# Side chains at the interface of a minibinder and an esterase

The target is an SGNH hydrolase-type esterase domain-containing protein. The site is a helical stretch near its C-terminal end, together with neighbouring loops.

Target sequence: MSTEYSEHTAAEDEPGAREPEEHQIRYVALGDSFTEGVGDEDPSRPNGVRGWADRVAEQLTLRFPRTLYANLAIRGRTLEPILEEQVDAALALRPTLVSLYGGGNDILRPSIDVDSLMADYDEAFGRLRASGAQVLTLTGFDVKHFYGVFKATRGRTAIYNELLREIAEKHDLILVDFWRFSEEFSDARYWSKDRLHMNTLGHIKMAGKVLEALQVGAGELGLEPLPQMREVSRVQATRANLEWVRTFALPWVGRRLRGTSSGDSLSPRYPDLQSLQVTEVGDAVRDREEGEAGAPPA

Starting binder: DDDDEEVLAFIYPLINGSDDEDEEKLVSILADPDKLEKIIKAIERYLKKHPNSKNAEIIKAILEILKAFKGNPFFVFD

Modelled complex:
Amino acid sequence: MSTEYSEHTAAEDEPGAREPEEHQIRYVALGDSFTEGVGDEDPSRPNGVRGWADRVAEQLTLRFPRTLYANLAIRGRTLEPILEEQVDAALALRPTLVSLYGGGNDILRPSIDVDSLMADYDEAFGRLRASGAQVLTLTGFDVKHFYGVFKATRGRTAIYNELLREIAEKHDLILVDFWRFSEEFSDARYWSKDRLHMNTLGHIKMAGKVLEALQVGAGELGLEPLPQMREVSRVQATRANLEWVRTFALPWVGRRLRGTSSGDSLSPRYPDLQSLQVTEVGDAVRDREEGEAGAPPA
Amino acid sequence: DDDDEEVLAFIYPLINGSDDEDEEKLVSILADPDKLEKIIKAIERYLKKHPNSKNAEIIKAILEILKAFKGNPFFVFD
């Protein structure tokens, strides 16, 4: 059994890590709406969201006060633009830790060539690892656990995940196997009304999972109580499903078919490495920047 | 063809919005497992006959969504 993520801390004992600033974590998060933080609304932050990656960076900063953080992820991106736009930008920042997750928007299309998609992904992971950074990725969620609405994509997701596990072994990536713990996220109360993005509670729980994979304590992340829920009639559920189809699913599909997204006019939330201001309880409060609130969902 | 008209009458209000009467008709179809299965099969036949129609791609996406609705229900948004 590989101890993939435990090997990554050995870099702190390398001969090149003799200066205090050489033990600095430089975390760069790459991807799409999942990594941008869509669903975890925070009007005080860039693009109006916080997300699991911010929460991970905040916890890293509490443990390693010299941590620097960038987040290049933009909602709605398919894998090709992520790899073309974000990988080079990330490498220019000389990261010590990179998270990359993409392709979820791609595998929703029935016509996608998953083998070609994953070949591009493999190359990008190779480049990131060759830079010396530790690299973390996640498998795709098992959609059977969440309403079954995207059930038709499950087969492609399974193929994507199996190829990704091979890639992770090849490049010695830290793998957060979301597919394998999808049951823990199956409760609708972890998901936003669009049934595609995790909400605040889901992002908090995911941050805990990522911190565990990094072998950094998660604290109390993911232990929040869920709000009350009640069963509804078949007719009431159908009305909710129809509303969801019209207000979220079809507009989202339309944007995919046109090659557009709600993120086409957006900039990365944190394009350059920066220090975070965090409290001892791990709830980082970034100094506010105007103009970030109200970005449309993906 | 009769299947074509049934499919388009279902698809149009779903894509373009509906008044209250169309909404209740859509709910009636979608909440009934037998009617849902029937419309799914009609859409499948439509796509085989009209693979290059103007709306084929969005109709394919609707089909995948409807197949997902054959699964389970039923969590609450208050």

Residues numbered up to 78 belong to the binder, and all higher numbers to the target. Every structure and every effect on binding here is a computer prediction, not a measurement. Each mutant is compared with the parent, the best design so far.

## 1. Positions 57, 61 and 65

This mutant puts lysine in place of Glu57, leucine in place of Ala61 and glutamate in place of Ile65, all in helix 4. The original residues rest on Leu257, Val253 and Trp244, respectively.

The modelled interaction gets much weaker, with no reliable binding pose. A charge against Trp244 or crowding at Val253 could be responsible.

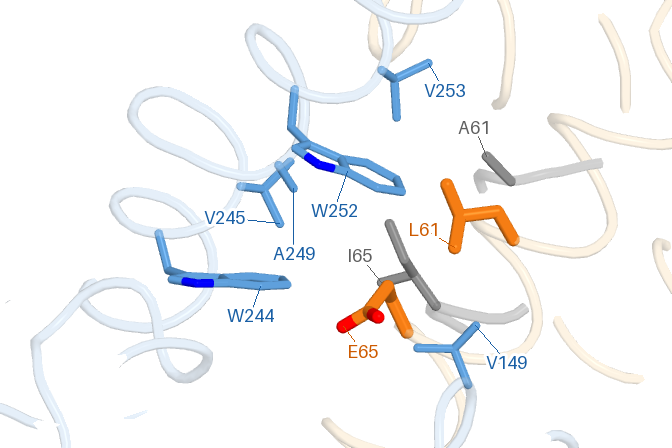
Glu65 and Leu61 near Trp244 and Val253, with old side chains gray, new ones orange and target residues blue. The close-ups each come from a single predicted structure, whose polar contacts are dashed; some don't hold up in repeat predictions, and the text doesn't count them.

## 2. Positions 62, 72 and 75

Valine goes in place of Ile62, which packs against Leu250, and aspartate in place of Asn72, which grazes Tyr147. Asparagine stands in place of Phe75, a loop residue lying on Met229.

The calculation disfavors this mutant. Val62 hardly reaches Leu250, Asn75 has no lasting partner, and the Asp78–Arg230 salt bridge disappears. Reduced nonpolar contact is a likely cause.

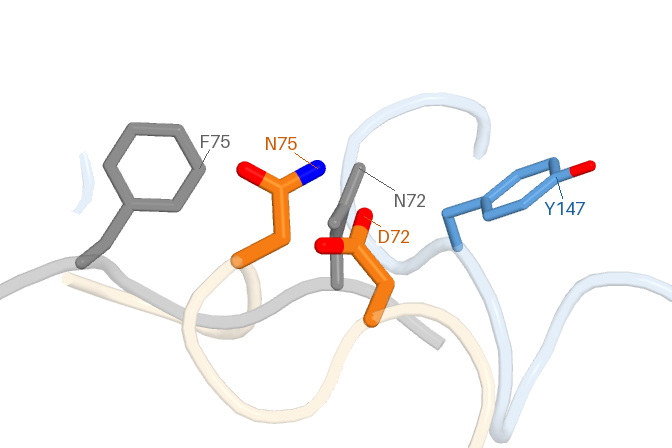
Asn75 and Asp72 with Tyr147, the parent overlaid on the new pose.

## 3. Positions 20, 75 and 78

Here we have glutamate in place of Asp20, tryptophan in place of Phe75 and glutamine in place of Asp78. Asp20 has no steady partner, Phe75 touches Met229, and Asp78 pairs with Arg230.

The modelled interaction gets stronger, and this mutant becomes the parent. Trp75 lies against Phe146, Tyr147, Ala188, Trp191 and Arg195, while Glu20 and Gln78 make no steady contact. The broad indole ring plausibly suits this aromatic patch enough to outweigh the lost salt bridge, though its effect is not isolated.

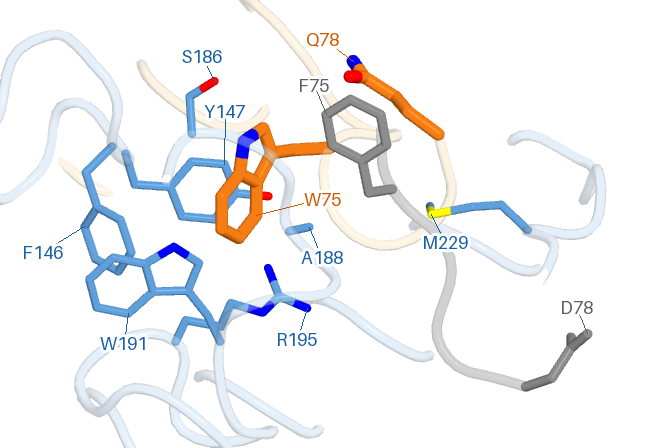
Trp75 and Gln78 with Tyr147, Trp191, Arg195 and Met229.

## 4. Positions 69, 74 and 76

The replacements are leucine in place of Phe69, tyrosine in place of Phe74 and glycine in place of Val76. Phe69 contacts Tyr147, Asn241, Trp244 and Val245; Phe74 contacts Arg234 and Ala237; Val76 brushes Arg195.

This mutant is favored by the calculation, and all three replacements carry forward. Leu69 keeps Asn241 and Trp244. Tyr74 adds Val232 and a hydrogen bond to the Arg234 backbone, while Gln78 gains a backbone-to-backbone bond with Arg230. Tyrosine's hydroxyl and glycine's flexibility may both help the tail settle.

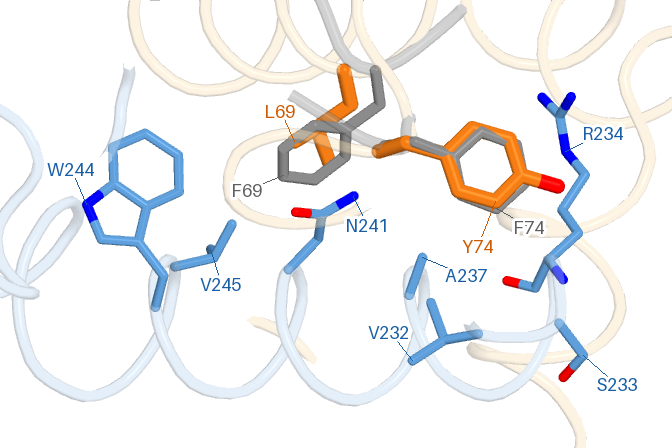
Leu69 and Tyr74 with Val232, Arg234, Asn241 and Trp244.

## 5. Positions 14, 75 and 77

Glutamine goes in place of Leu14, valine in place of Trp75 and glutamate in place of Phe77. Leu14 skims Leu242, Val245, Arg246 and Leu250. Trp75 occupies the aromatic patch, and Phe77 rests on Arg230, Val232, Ala237 and Ala240.

The calculation strongly disfavors the mutant and finds no dependable pose. Removing two large rings probably unfastens the tail.

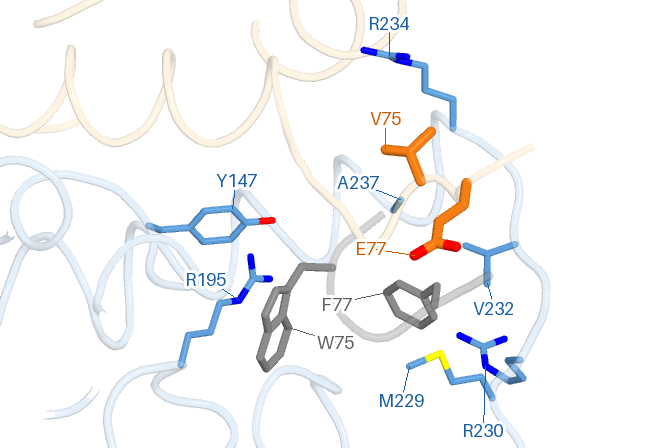
Val75 and Glu77 overlaid on the parent's pose, near Tyr147, Arg195 and Val232.

## 6. Positions 31, 64 and 65

This mutant has valine in place of Ala31, proline in place of Glu64 and valine in place of Ile65. Ala31 touches Val235 and Thr238, and its backbone bonds to Arg234. Glu64 lies on Val149, and Ile65 on Trp244 and Ala249.

The modelled interaction weakens sharply. Both valines keep the old contacts, but Pro64 only grazes Val149, and Ala68 leaves Tyr147. Proline, lacking a backbone NH, may distort helix 4.

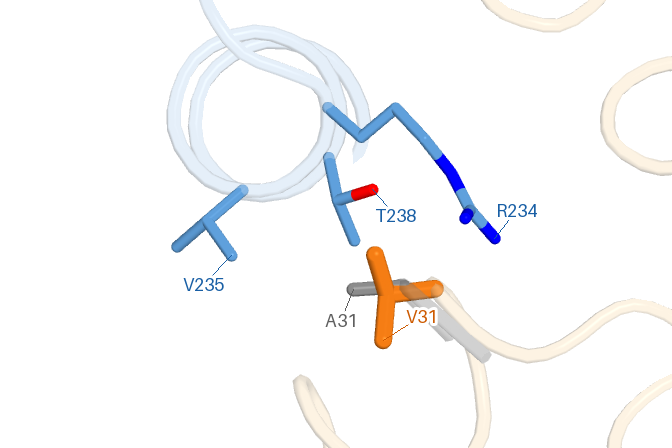
Val31 beside Arg234, Val235 and Thr238.

## 7. Positions 65, 68 and 78

We put histidine in place of Ile65, lysine in place of Ala68 and phenylalanine in place of Gln78. Ile65 meets Trp244 and Ala249, and Ala68 meets Tyr147. Gln78 lies along Met229 and Glu231, bonded to Arg230.

The mutant is heavily disfavored, and its placement is uncertain. As in mutant 1, a polar residue may fit poorly against Trp244.

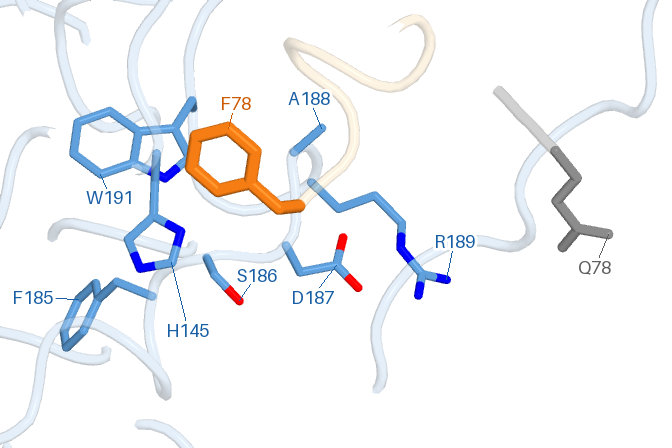
Phe78 overlaid on the parent's pose, near Phe185, Ala188 and Trp191.

## 8. Positions 26, 30 and 68

Proline stands in place of Leu26, alanine in place of Leu30 and histidine in place of Ala68. Leu26 packs against Leu242, Leu30 brushes Thr238 and Leu242, and Ala68 touches Tyr147.

A much weaker modelled interaction results. The binder shifts, Pro26 and Ala30 lose contact, and His68 meets Gly148 and Val149. Pro13, Ser18 and Glu23 all release Arg246, perhaps because proline disturbs helix 2.

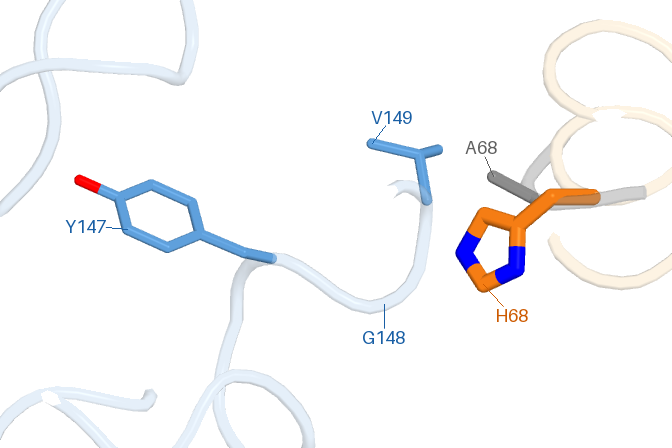
His68 beside Tyr147, Gly148 and Val149.

## 9. Positions 24, 76 and 77

The mutant carries glutamine in place of Glu24, histidine in place of Gly76 and glutamate in place of Phe77. Glu24 forms a salt bridge with Arg239, Gly76 skims Ala188 and Met229, and Phe77 covers the patch around Val232.

The modelled interaction gets weaker. His76 gains packing on Met229, but Gln24 and Glu77 touch the target only lightly. Losing both a charge pair and a ring probably outweighs that gain.

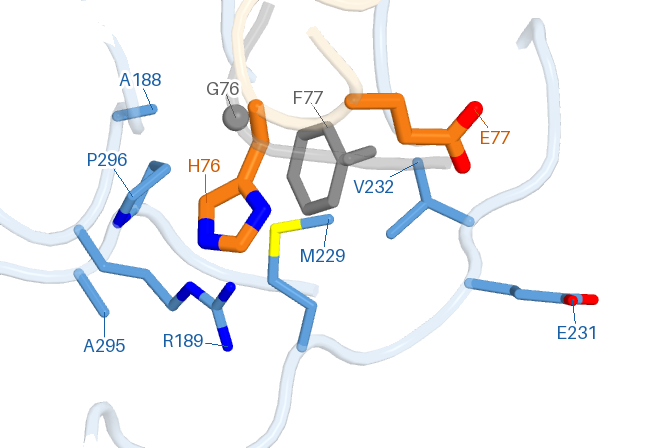
Glu77 and His76 near Met229, Glu231 and Val232, the parent overlaid on the new pose.

## 10. Positions 14, 24 and 68

Tryptophan goes in place of Leu14, methionine in place of Glu24 and leucine in place of Ala68. Leu14 lies loosely near Leu242, Glu24 pairs with Arg239, and Ala68 touches Tyr147.

The calculation strongly disfavors the combination, yielding no trustworthy pose. Methionine cannot form the salt bridge, and the added bulk elsewhere may not fit.

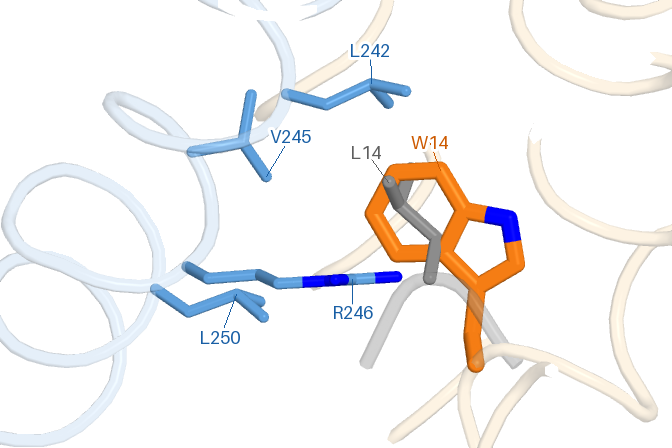
Trp14 near Leu242, Val245, Arg246 and Leu250.

## 11. Positions 13, 31 and 76

Here tryptophan is in place of Pro13, aspartate in place of Ala31 and isoleucine in place of Gly76. The backbones of Pro13 and Ala31 bond to Arg246 and Arg234, respectively, and Gly76 grazes Ala188 and Met229.

The modelled interaction gets far weaker. Asp31 gains a salt bridge to Arg234 and a hydrogen bond to Thr238, but the binder moves, Trp13 and Ser18 make no bond to Arg246, and Ile76 has no steady partner. Local gains apparently cannot repay the wider disruption.

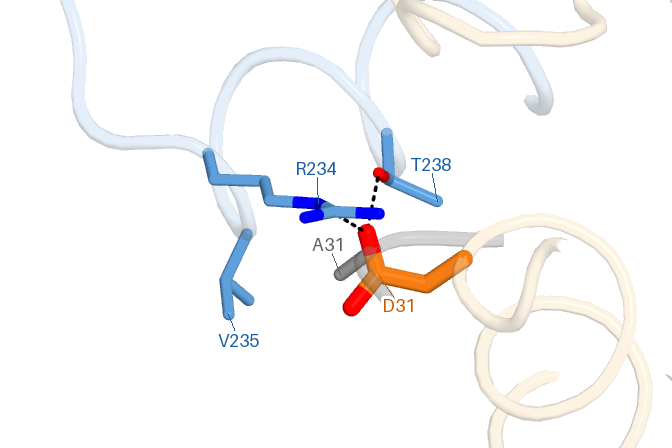
Asp31 with Arg234, Val235 and Thr238.

## 12. Positions 14, 30 and 33

We put glutamate in place of Leu14, methionine in place of Leu30 and tyrosine in place of Pro33. Both leucines lightly touch Leu242, and Pro33, in helix 3, rests on Arg234.

This mutant is greatly disfavored, with no convincing pose. All three mutants altering Leu14 behave this way, so it may support the binder's own fold.

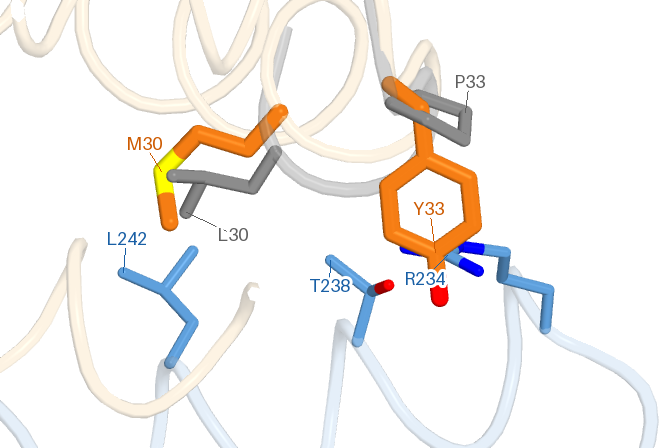
Tyr33 and Met30 overlaid on the parent's pose, beside Arg234, Thr238 and Leu242.

## 13. Positions 57, 64 and 73

The replacements are glutamine in place of Glu57, lysine in place of Glu64 and tryptophan in place of Pro73. Glu57 brushes Leu257, and Glu64 contacts Val149. Pro73 rests on Arg234, with its backbone bonded to Asn241.

The modelled interaction becomes much weaker. Gln57 packs against Leu257, but Lys64 leaves Val149 and Ile65 leaves Trp244. Trp73 meets Arg195 and Ala237 without the Asn241 bond, suggesting that proline helps shape this loop.

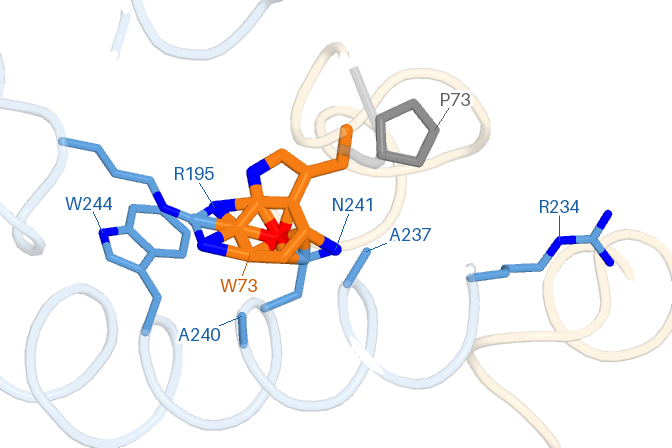
Trp73 among Arg195, Arg234, Ala237 and Asn241.

## 14. Positions 58, 77 and 78

Leucine stands in place of Ile58, tryptophan in place of Phe77 and phenylalanine in place of Gln78. Ile58 contacts Val253, while Phe77 and Gln78 hold the Arg230 loop.

The calculation disfavors the mutant. All three new residues make only glancing contacts, and the backbone bond to Arg230 is gone. The larger rings probably fit this loop poorly.

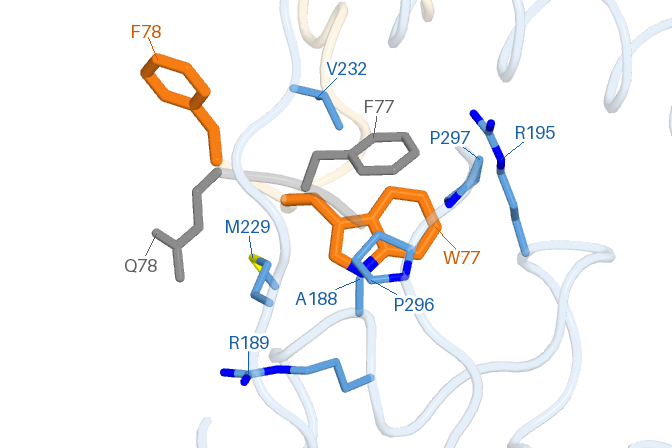
Trp77 and Phe78 near Ala188, Met229 and Val232.

## 15. Positions 58, 64 and 68

This mutant has valine in place of Ile58, leucine in place of Glu64 and aspartate in place of Ala68. The parent's residues touch Val253, Val149 and Tyr147, respectively.

The modelled interaction is essentially unchanged, so the parent stays. Leu64 keeps Val149, and Asp68 adds a salt bridge to Lys151 and a hydrogen bond to the Gly148 backbone. Val58 loses Val253 and Leu69 loses Trp244, which may cancel the gains.

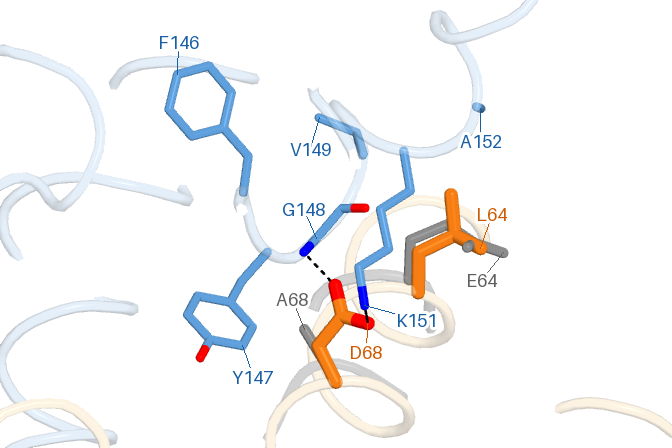
Asp68 and Leu64 with Tyr147, Gly148, Val149 and Lys151.

## 16. Positions 23, 61 and 78

Arginine goes in place of Glu23, valine in place of Ala61 and glutamate in place of Gln78. Glu23 pairs with Arg246, Ala61 touches Val253, and Gln78 bonds to Arg230.

The modelled interaction weakens greatly. Val61 keeps its contact, but Glu78 only skims Met229, and Ile65 and Leu69 leave Trp244. Arg23 brings a positive charge close to Arg246, making repulsion a likely contributor.

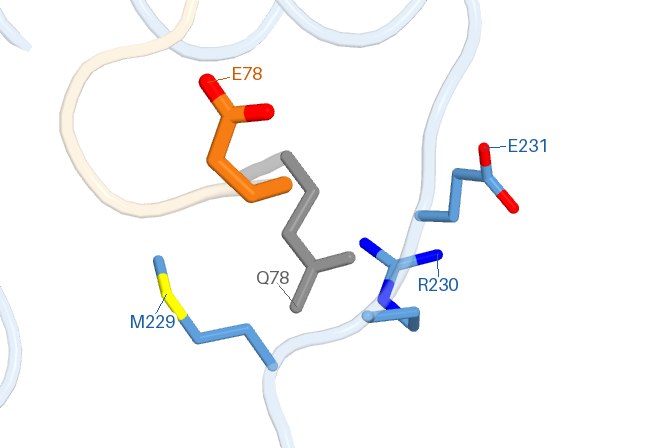
Glu78 beside Met229, Arg230 and Glu231.

## What the predictions favor

The best design is mutant 4, which carries Glu20, Leu69, Tyr74, Trp75, Gly76 and Gln78. Its modelled interaction is far stronger than the starting binder's, and its interface is predicted with confidence.

Final binder: DDDDEEVLAFIYPLINGSDEEDEEKLVSILADPDKLEKIIKAIERYLKKHPNSKNAEIIKAILEILKALKGNPYWGFQ

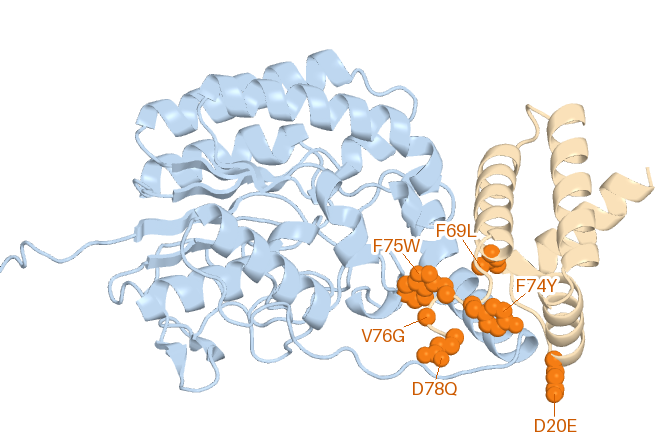
The final complex, with the target pale blue, the binder pale orange and side chains that differ from the start as orange spheres.

Because replacements come in threes, preferences at single positions are inferences. In the tail, the predictions favor aromatic residues of particular sizes: Tyr74 by Arg234, Trp75 against Tyr147 and Trp191, and Phe77 against Val232 and Ala237. Pro73 and Gln78 add backbone hydrogen bonds, with flexible Gly76 among the rings.

Along the target's helix, they favor acidic Glu23 and Glu24 opposite Arg246 and Arg239, with Pro13 and Ser18 also holding Arg246. Nonpolar side chains supply the packing: Leu26 on Leu242, Ile58 and Ala61 on Val253, Ile62 on Leu250, and Ile65 and Leu69 on Trp244.

The calculation argues against prolines within helices 2 and 4, polar residues at 65, a positive charge at 23, and replacing Leu14, Trp75 or Phe77. A new salt bridge brings no predicted benefit in the mutants that also give up established contacts.